Client: The target is an apple (Malus) protein, the Retrotransposon Copia-like N-terminal domain-containing protein.

Its sequence is: MASSSSSAAPSVTNFLTIKLDRNNYPLWRAQFLPLLRSRNLLSYVTGETQCSSAFLLDDNGKFTDKVNPLNNEWIQTDQMILSWITSSLTPKVLATIVNKIDSASAWSSNLN

The starting antibody Fv is: VH: QVQLVQSGAELKKPGASVKLSCKASGYRFILYVYSWVKQATGQGLEWIGEILAFFEFIYYNEKFKGRATLTADKSTSTAYMELRSLRSEDSAVYFCARSSLFAPHPIWGTGTTVTVSS VL: DIQMTQSPSSLSASVGDRVTITCKASDHIDDELAWYQQKPGQAPRLLISGDGTLQTGVPSRFSGSGTGKDYTLTISSLQPEDFATYYCQQENDWLWTFGGGTKVEIK

Modelled complex:
């Protein structure tokens, strides 16, 4: 039986009813707290959960050519949170930052 | 851990400007809120303003509006606060503090001392 | 703008004493009040965030209480490392307002 994780994404956008503009940041932020707590992601966005290295280390602490699966999970989680942020923006705000969104995605990599 | 490295001490004359920097180490610079706080010698803490770096939304204490300018540079992971038309009462330690967009748990820089004297 | 009136401005106490510090807001602040500790030459340290959460690494002898306009920080049994200046801060808005501070000195 295939695992399905896609059913959660439509539910999340239903919780993000406040769309960000310059006058409602505290309310916009407040809608995320229950969501982040319910998904055990609060420590992730506070910086307590660090990005794992892209490649596994050998016994001598040198990088191997083996991909670290924890880094991939970290990136997927980071991209999910970014998608929640972007889905909660007005079209006007989204349009002003669309190039920055691509750049922010690149910054989630751990480059040890 | 994320660290906030603030620029060095400044000695200025009245009427000059100063631009202070707050460099964050680590990643996700643009997903945080950067706040600036003034503390004159022997005095309490006074909020200057904050910037939501990703959106470049900026909020000022009315007392500083018109003299303070907050900016952020994603490429260098640095937040800036510029204070113009300096007076002797602007002599203070200036702190930056970083909070998540989603939780108000700031970490603080070590402060920058600005001395304004004739 | 909301003003935060903090009292006393200073106090002297002995190790083991129960210490209380109060902040009074000029208007209701929706019970969102943070408390900070600051030692000379250092940045402020958050003790209790605006949602009432005691921060990681802060001893349980620190507690906050209050509602509406009247808020209290309590140190149940003062320790030598607790001699510092304490500030309240309103957090119910993006606009931060600090109290004037309370210096806790050794008797």

Consultant: All the structures and binding effects here come from computation rather than measurement.

Client: Numbering each chain sequentially, with H: and L: for the binder's heavy and light chains and no prefix for the target, what does H:F102Y do?

Consultant: H:Phe102, in CDR-H3, sits among Trp28, Phe32, Leu36, Val45 and Ile85. The mutation brings a large predicted loss, so the starting design remains the baseline. The tyrosine version cannot be placed reliably on the target, leaving no contacts to interpret. This hydrophobic pocket probably has little tolerance for a hydroxyl, which needs both space and a hydrogen-bond partner.

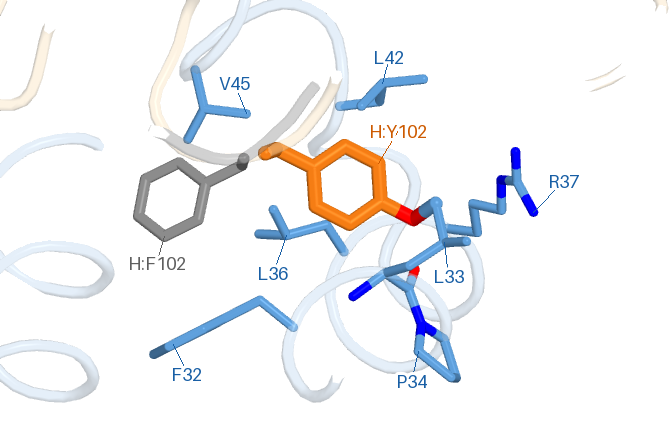
H:F102Y is shown with the old side chain gray, the new one orange, and target residues including Phe32, Leu36 and Val45 blue. Only one of the repeated predictions is pictured each time, with dashes for its possible hydrogen bonds; the text goes by what most predictions agree on, which may be fewer bonds.

Client: What about L:W94H, in CDR-L3?

Consultant: L:Trp94 rests against Pro26. With histidine the modelled interface improves, and this design becomes the baseline. L:His94 touches Tyr25 as well as Pro26, while H:Val33 now meets Tyr25 and L:Asp51 meets Leu33. The smaller ring may let the binder settle closer to this target helix.

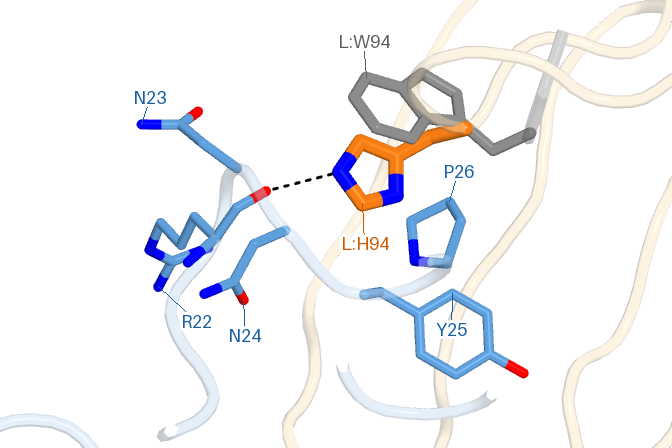
L:W94H appears beside the target stretch from Arg22 to Pro26.

Client: How does L:T53S fare?

Consultant: L:Thr53, in CDR-L2, hydrogen-bonds to Arg37. Predicted binding is about the same, and the baseline keeps threonine. Serine makes the same bond, which suggests that threonine's methyl group contributes little.

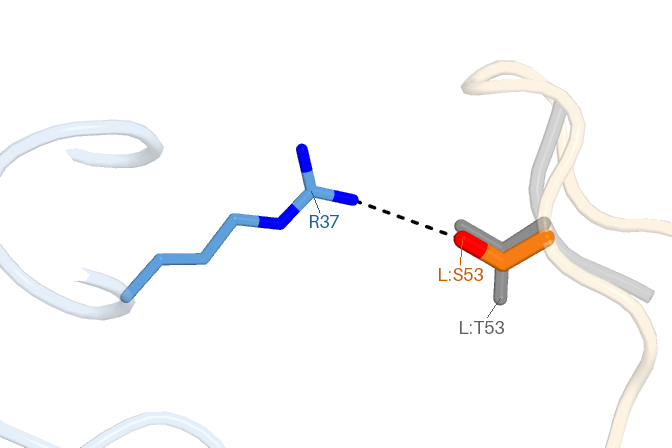
L:T53S is drawn with target Arg37.

Client: And H:E50D, in CDR-H2?

Consultant: H:Glu50 only grazes Tyr25. The modelled interaction is essentially unchanged, so the mutation is dropped. The shorter aspartate has no consistent target partner. L:His94 gains a hydrogen bond to the Asn23 backbone, without evident benefit.

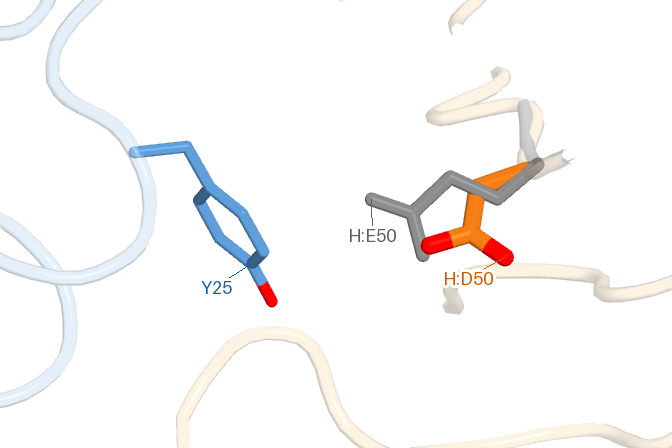
H:E50D is shown with target Tyr25.

Client: What happens with H:E56G, in the same loop?

Consultant: H:Glu56 forms a salt bridge with Lys100. Predicted binding holds level, and the baseline stands. Glycine gives up the bridge, but its backbone hydrogen-bonds to Arg22, and H:Phe55 reaches Ile85. Either these contacts compensate, or the bridge is worth little to begin with.

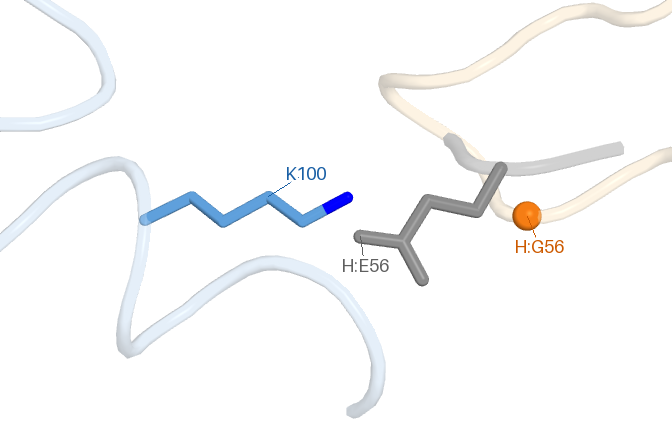
H:E56G appears with target Lys100.

Client: What does the neighbouring mutation H:F57S do?

Consultant: H:Phe57 lies against Leu20, Asp21, Arg22 and Val93. Serine is predicted to destabilize the complex severely and is not kept. No dependable binding arrangement emerges, so the cause is uncertain, but a small polar side chain is unlikely to replace the broad surface that the ring lays over this target loop.

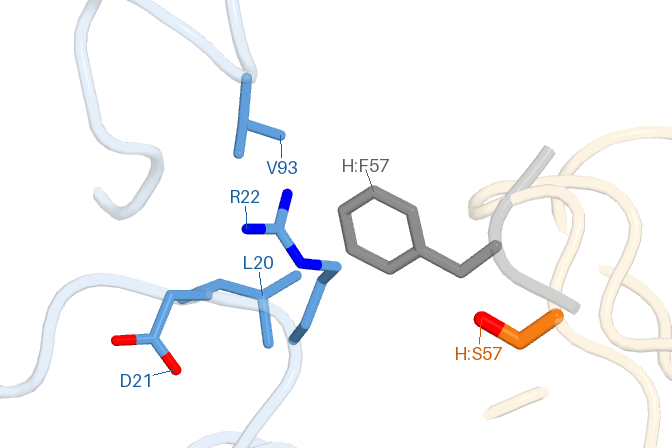
H:F57S is drawn with target Leu20, Asp21, Arg22 and Val93.

Client: How about H:L101A, in CDR-H3?

Consultant: H:Leu101 packs against Tyr25 and hydrogen-bonds to it through its own backbone. The modelled interaction gets weaker, so leucine stays. Alanine retains both kinds of contact, and H:Leu31 picks up Ile85. However, H:Arg28 leaves Trp107, L:Asp51 leaves Leu33, and H:Phe54 loses its backbone hydrogen bond to Lys100. Leucine's bulk may help hold the binder at an angle that suits the other loops.

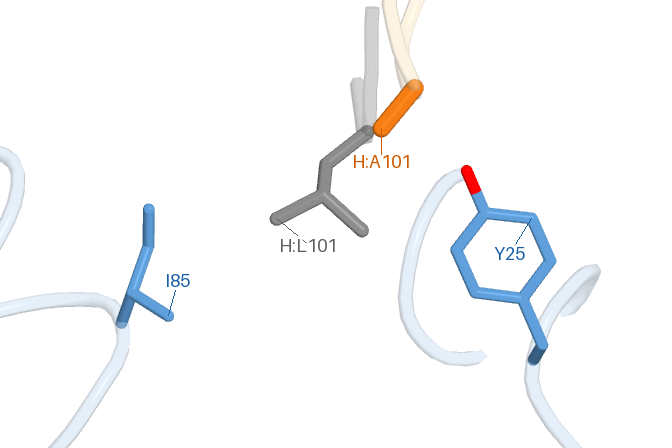
H:L101A is shown with target Tyr25 and Ile85.

Client: And H:F102G?

Consultant: In the baseline, H:Phe102 contacts Trp28, Phe32, Leu36, Val45, Ile81 and Ile85. The modelled interface deteriorates, and phenylalanine is retained. Glycine merely brushes Leu33, Leu36, Leu42, Val45 and Thr46. H:Leu101 takes over contacts with Phe32, Val45 and Ile85 but loses its backbone bond to Tyr25, and the bond from H:Phe54 to Lys100 also goes. This partial refilling of the pocket by a neighbour may explain why glycine costs less than tyrosine.

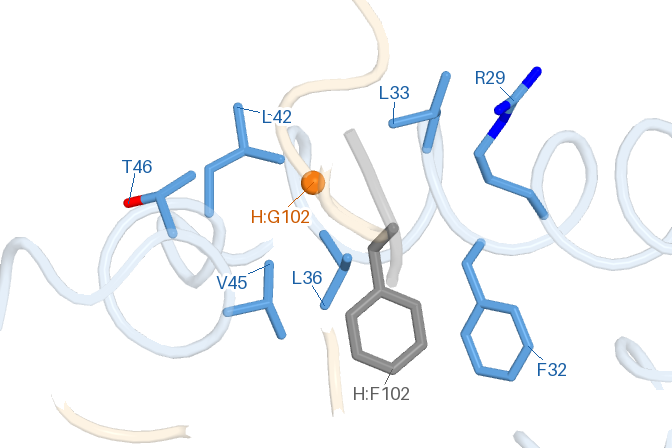
H:F102G appears with target residues including Phe32, Leu36, Leu42 and Val45.

Client: What comes of L:D51A, in CDR-L2?

Consultant: L:Asp51 makes a salt bridge with Arg37 and touches Leu33. There is no clear predicted gain or loss, and the baseline is unchanged. Alanine has no lasting target contact. H:Val33 also parts from Tyr25, and the bridge between L:Glu91 and Arg29 disappears. These charge pairs may add little because forming them means giving up favorable interactions with water.

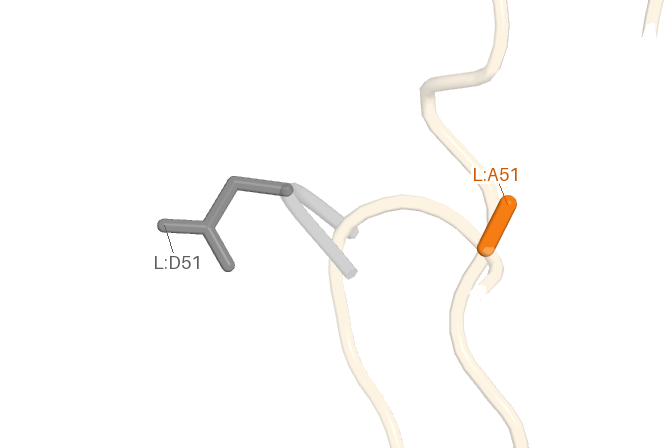
L:D51A is shown with the old binder overlaid on the new pose, and no target residue near enough to draw.

Client: What about L:E91Q?

Consultant: L:Glu91, in CDR-L3, supplies that bridge to Arg29. Predicted binding scarcely moves, so glutamate remains. The neutral glutamine finds no regular partner, and L:Asp51 slips off Leu33. Here too, the charge pair seems dispensable.

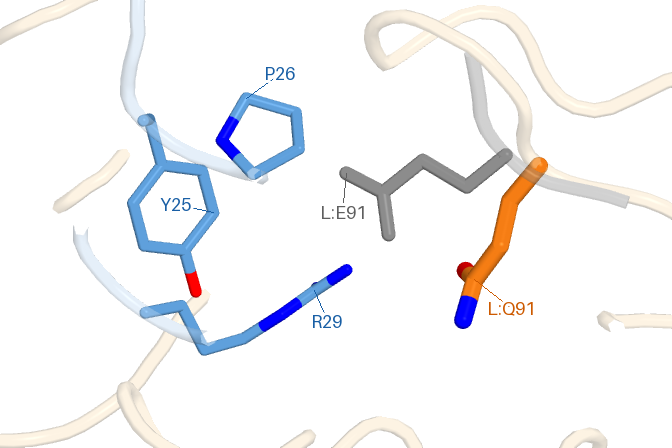
L:E91Q is drawn with target Tyr25, Pro26 and Arg29.

Client: And L:D93F, along the same loop?

Consultant: L:Asp93 makes only glancing contact with Pro26. The modelled interface is about as good as before, and the mutation is not carried forward. Phenylalanine does pack against Pro26, and H:Ile30 gains Ala104, but H:Val33 loses Tyr25 and L:Asp51 loses Leu33. The changes plausibly cancel out.

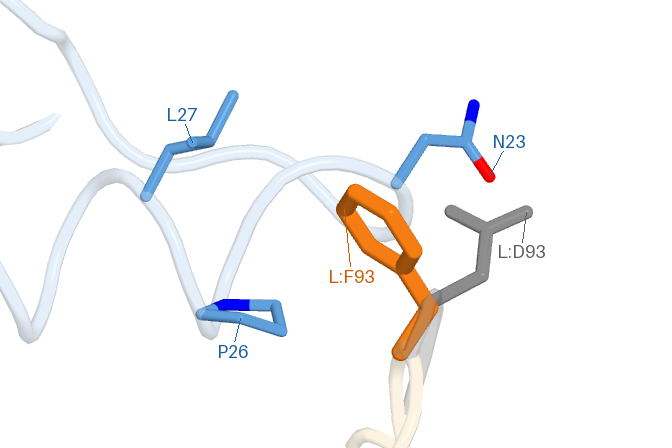
L:D93F appears with target Asn23, Pro26 and Leu27.

Client: How does H:F54L turn out?

Consultant: H:Phe54, in CDR-H2, touches Ile97, Lys100 and Trp107, and its backbone hydrogen-bonds to Lys100. Predicted binding is stronger, so the mutation joins L:W94H in the baseline. Leucine lets go of Trp107 but preserves the rest. H:Ile30 now packs against Lys100, framework residue H:Lys74 bonds to the Lys100 backbone, and H:His105 meets Leu42. In exchange, H:Phe57 loses Val93, H:Phe102 loses Trp28, and H:Ser100 loses its bond to the Val45 backbone. A smaller hydrophobic side chain may allow a snugger fit around Lys100, though so mixed a trade leaves the cause uncertain.

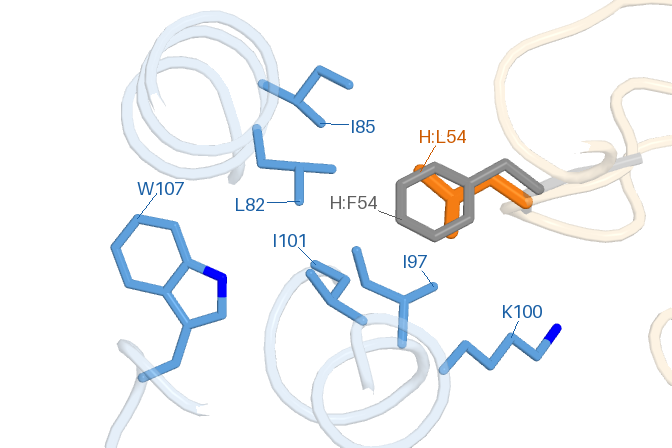
H:F54L is shown with target residues including Ile97, Lys100 and Trp107.

Client: What does H:R28K do in CDR-H1?

Consultant: H:Arg28 leans on Asp78 and forms a salt bridge with it. The modelled interaction is about equally strong, and arginine stays. Lysine preserves the bridge, while H:Ser100 swaps packing against Val45 for a hydrogen bond to its backbone. Either positive side chain appears to serve.

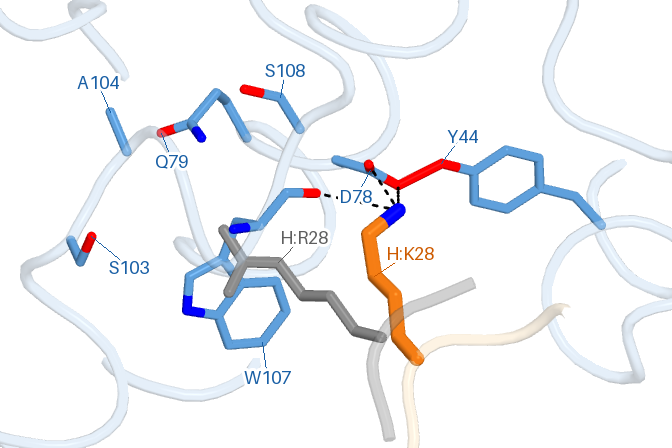
H:R28K is drawn with target residues including Asp78, Gln79 and Trp107.

Client: And H:F57L?

Consultant: H:Phe57 now rests on Leu20 and Arg22. Predicted binding is much weaker, so the baseline keeps the ring. Leucine holds on to Arg22 but misses Leu20. Although H:Phe102 regains Trp28, H:Leu54 loses both its packing and its hydrogen bond with Lys100, and H:Arg98 loses its bond to the Thr46 backbone. Taken with the serine result, this suggests that the site needs the reach and flat shape of the ring, beyond simple hydrophobicity.

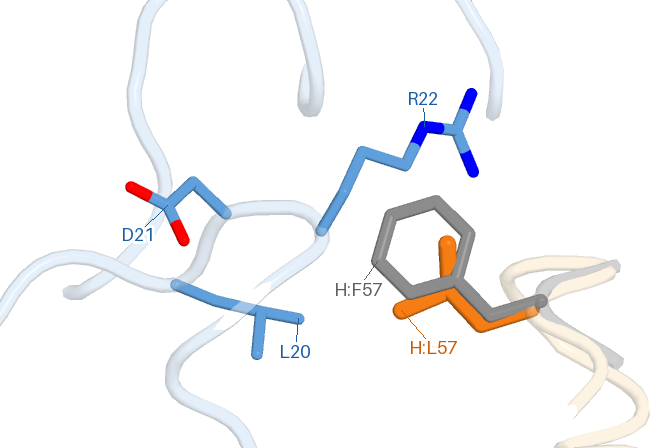
H:F57L appears with target Leu20, Asp21 and Arg22.

Client: What happens with L:T53Y?

Consultant: L:Thr53 still hydrogen-bonds to Arg37. The predicted effect is neutral, and the mutation is set aside. Tyrosine packs against Arg37 in place of that bond. Since serine is tolerated too, this position seems to care little about size.

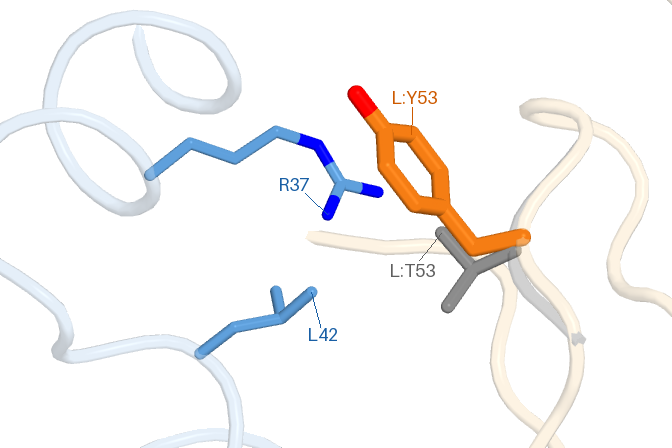
L:T53Y is shown with target Arg37 and Leu42.

Client: How about H:F55L, in CDR-H2?

Consultant: H:Phe55 nestles among Leu20, Leu89, Val93 and Ile97. The modelled interface deteriorates sharply, and the baseline stands. Leucine keeps the other partners but no longer reaches Leu89. H:Lys74 gains packing against Lys100, yet H:Leu54 loses its hold on that residue and H:His105 leaves Leu42. The full ring is probably needed to fill this hydrophobic patch and keep the adjoining loop residues in place.

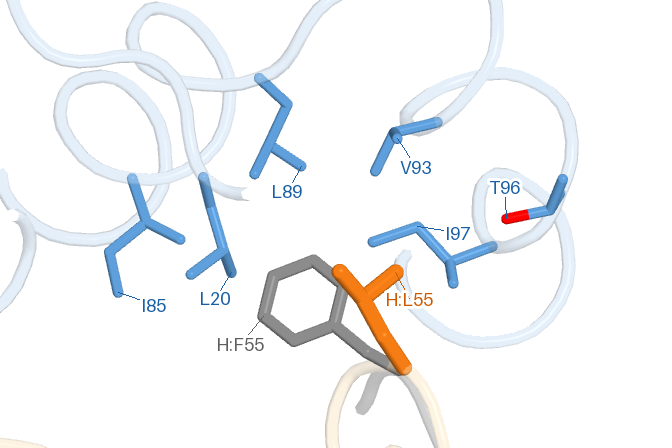
H:F55L is drawn with target residues including Leu20, Leu89, Val93 and Ile97.

Client: And H:F102L?

Consultant: H:Phe102 currently touches Phe32, Leu36, Val45, Ile81 and Ile85. Leucine is predicted to stabilize the complex, and this design becomes the baseline. H:Leu102 packs against Trp28, Phe32 and Ile85, H:Ser100 recovers its bond to the Val45 backbone, and H:Pro104 meets Arg29. Leucine has fewer partners than phenylalanine, so the benefit may come from a better-seated loop. It supplies the nonpolar bulk that glycine lacks, without tyrosine's length or hydroxyl.

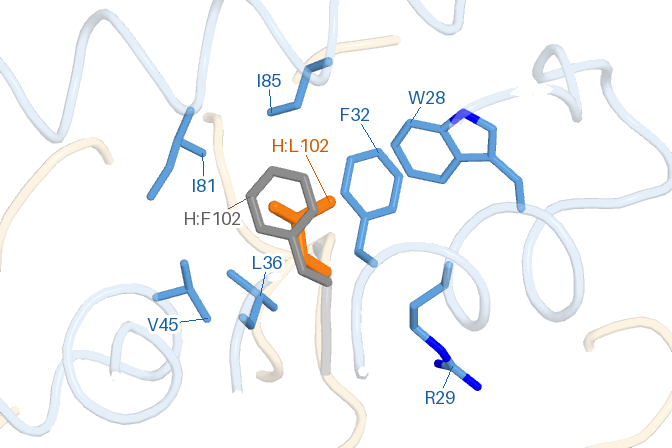
H:F102L appears with target residues including Trp28, Arg29, Phe32 and Ile85.

Client: What does H:E50L do?

Consultant: H:Glu50 still only skims Tyr25. Predicted binding is much the same, so glutamate is kept. Leucine, like aspartate, makes no persistent target contact, suggesting that this position contributes little to the interface.

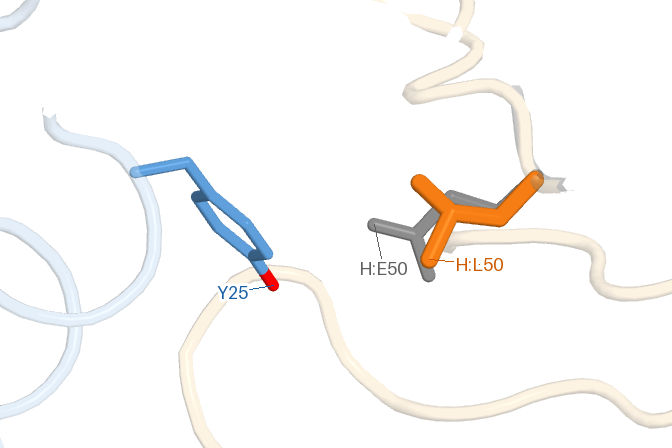
H:E50L is shown with target Tyr25.

Client: Which design comes out best overall?

Consultant: The one carrying L:W94H, H:F54L and H:F102L. Its predicted binding is much stronger than the starting design's, though confidence in the modelled interface is only moderate.

Its sequence is: VH: QVQLVQSGAELKKPGASVKLSCKASGYRFILYVYSWVKQATGQGLEWIGEILALFEFIYYNEKFKGRATLTADKSTSTAYMELRSLRSEDSAVYFCARSSLLAPHPIWGTGTTVTVSS VL: DIQMTQSPSSLSASVGDRVTITCKASDHIDDELAWYQQKPGQAPRLLISGDGTLQTGVPSRFSGSGTGKDYTLTISSLQPEDFATYYCQQENDHLWTFGGGTKVEIK

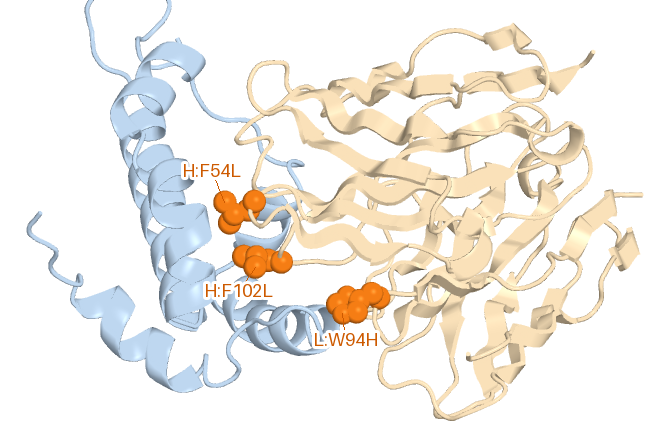
The whole final complex is shown with the target pale blue, the binder pale orange, and the side chains changed by L:W94H, H:F54L and H:F102L as orange spheres.

Client: So what does this target want from a binder?

Consultant: The predictions favor closely fitted hydrophobic packing from CDR-H2 and CDR-H3. In CDR-H2, that means keeping the aromatic rings of H:Phe55, against Leu20, Leu89, Val93 and Ile97, and H:Phe57, against Leu20 and Arg22, with the smaller H:Leu54 beside Ile97 and Lys100. In CDR-H3, they favor H:Leu101 on Tyr25 and H:Leu102 in the pocket lined by Trp28, Phe32 and Ile85. On the light chain, the compact ring of L:His94 suits Tyr25 and Pro26 better than tryptophan.

The salt bridges from H:Glu56, L:Asp51 and L:Glu91 can each be given up at little predicted cost, and H:Arg28, H:Glu50, L:Thr53 and L:Asp93 tolerate the replacements tried. The predictions argue against shrinking H:Phe55, H:Phe57 or H:Leu101, and against putting tyrosine or glycine in place of H:Leu102. Size has to be judged site by site: the same change from phenylalanine to leucine is a predicted gain at H:54 and H:102, and a large predicted loss at H:55 and H:57.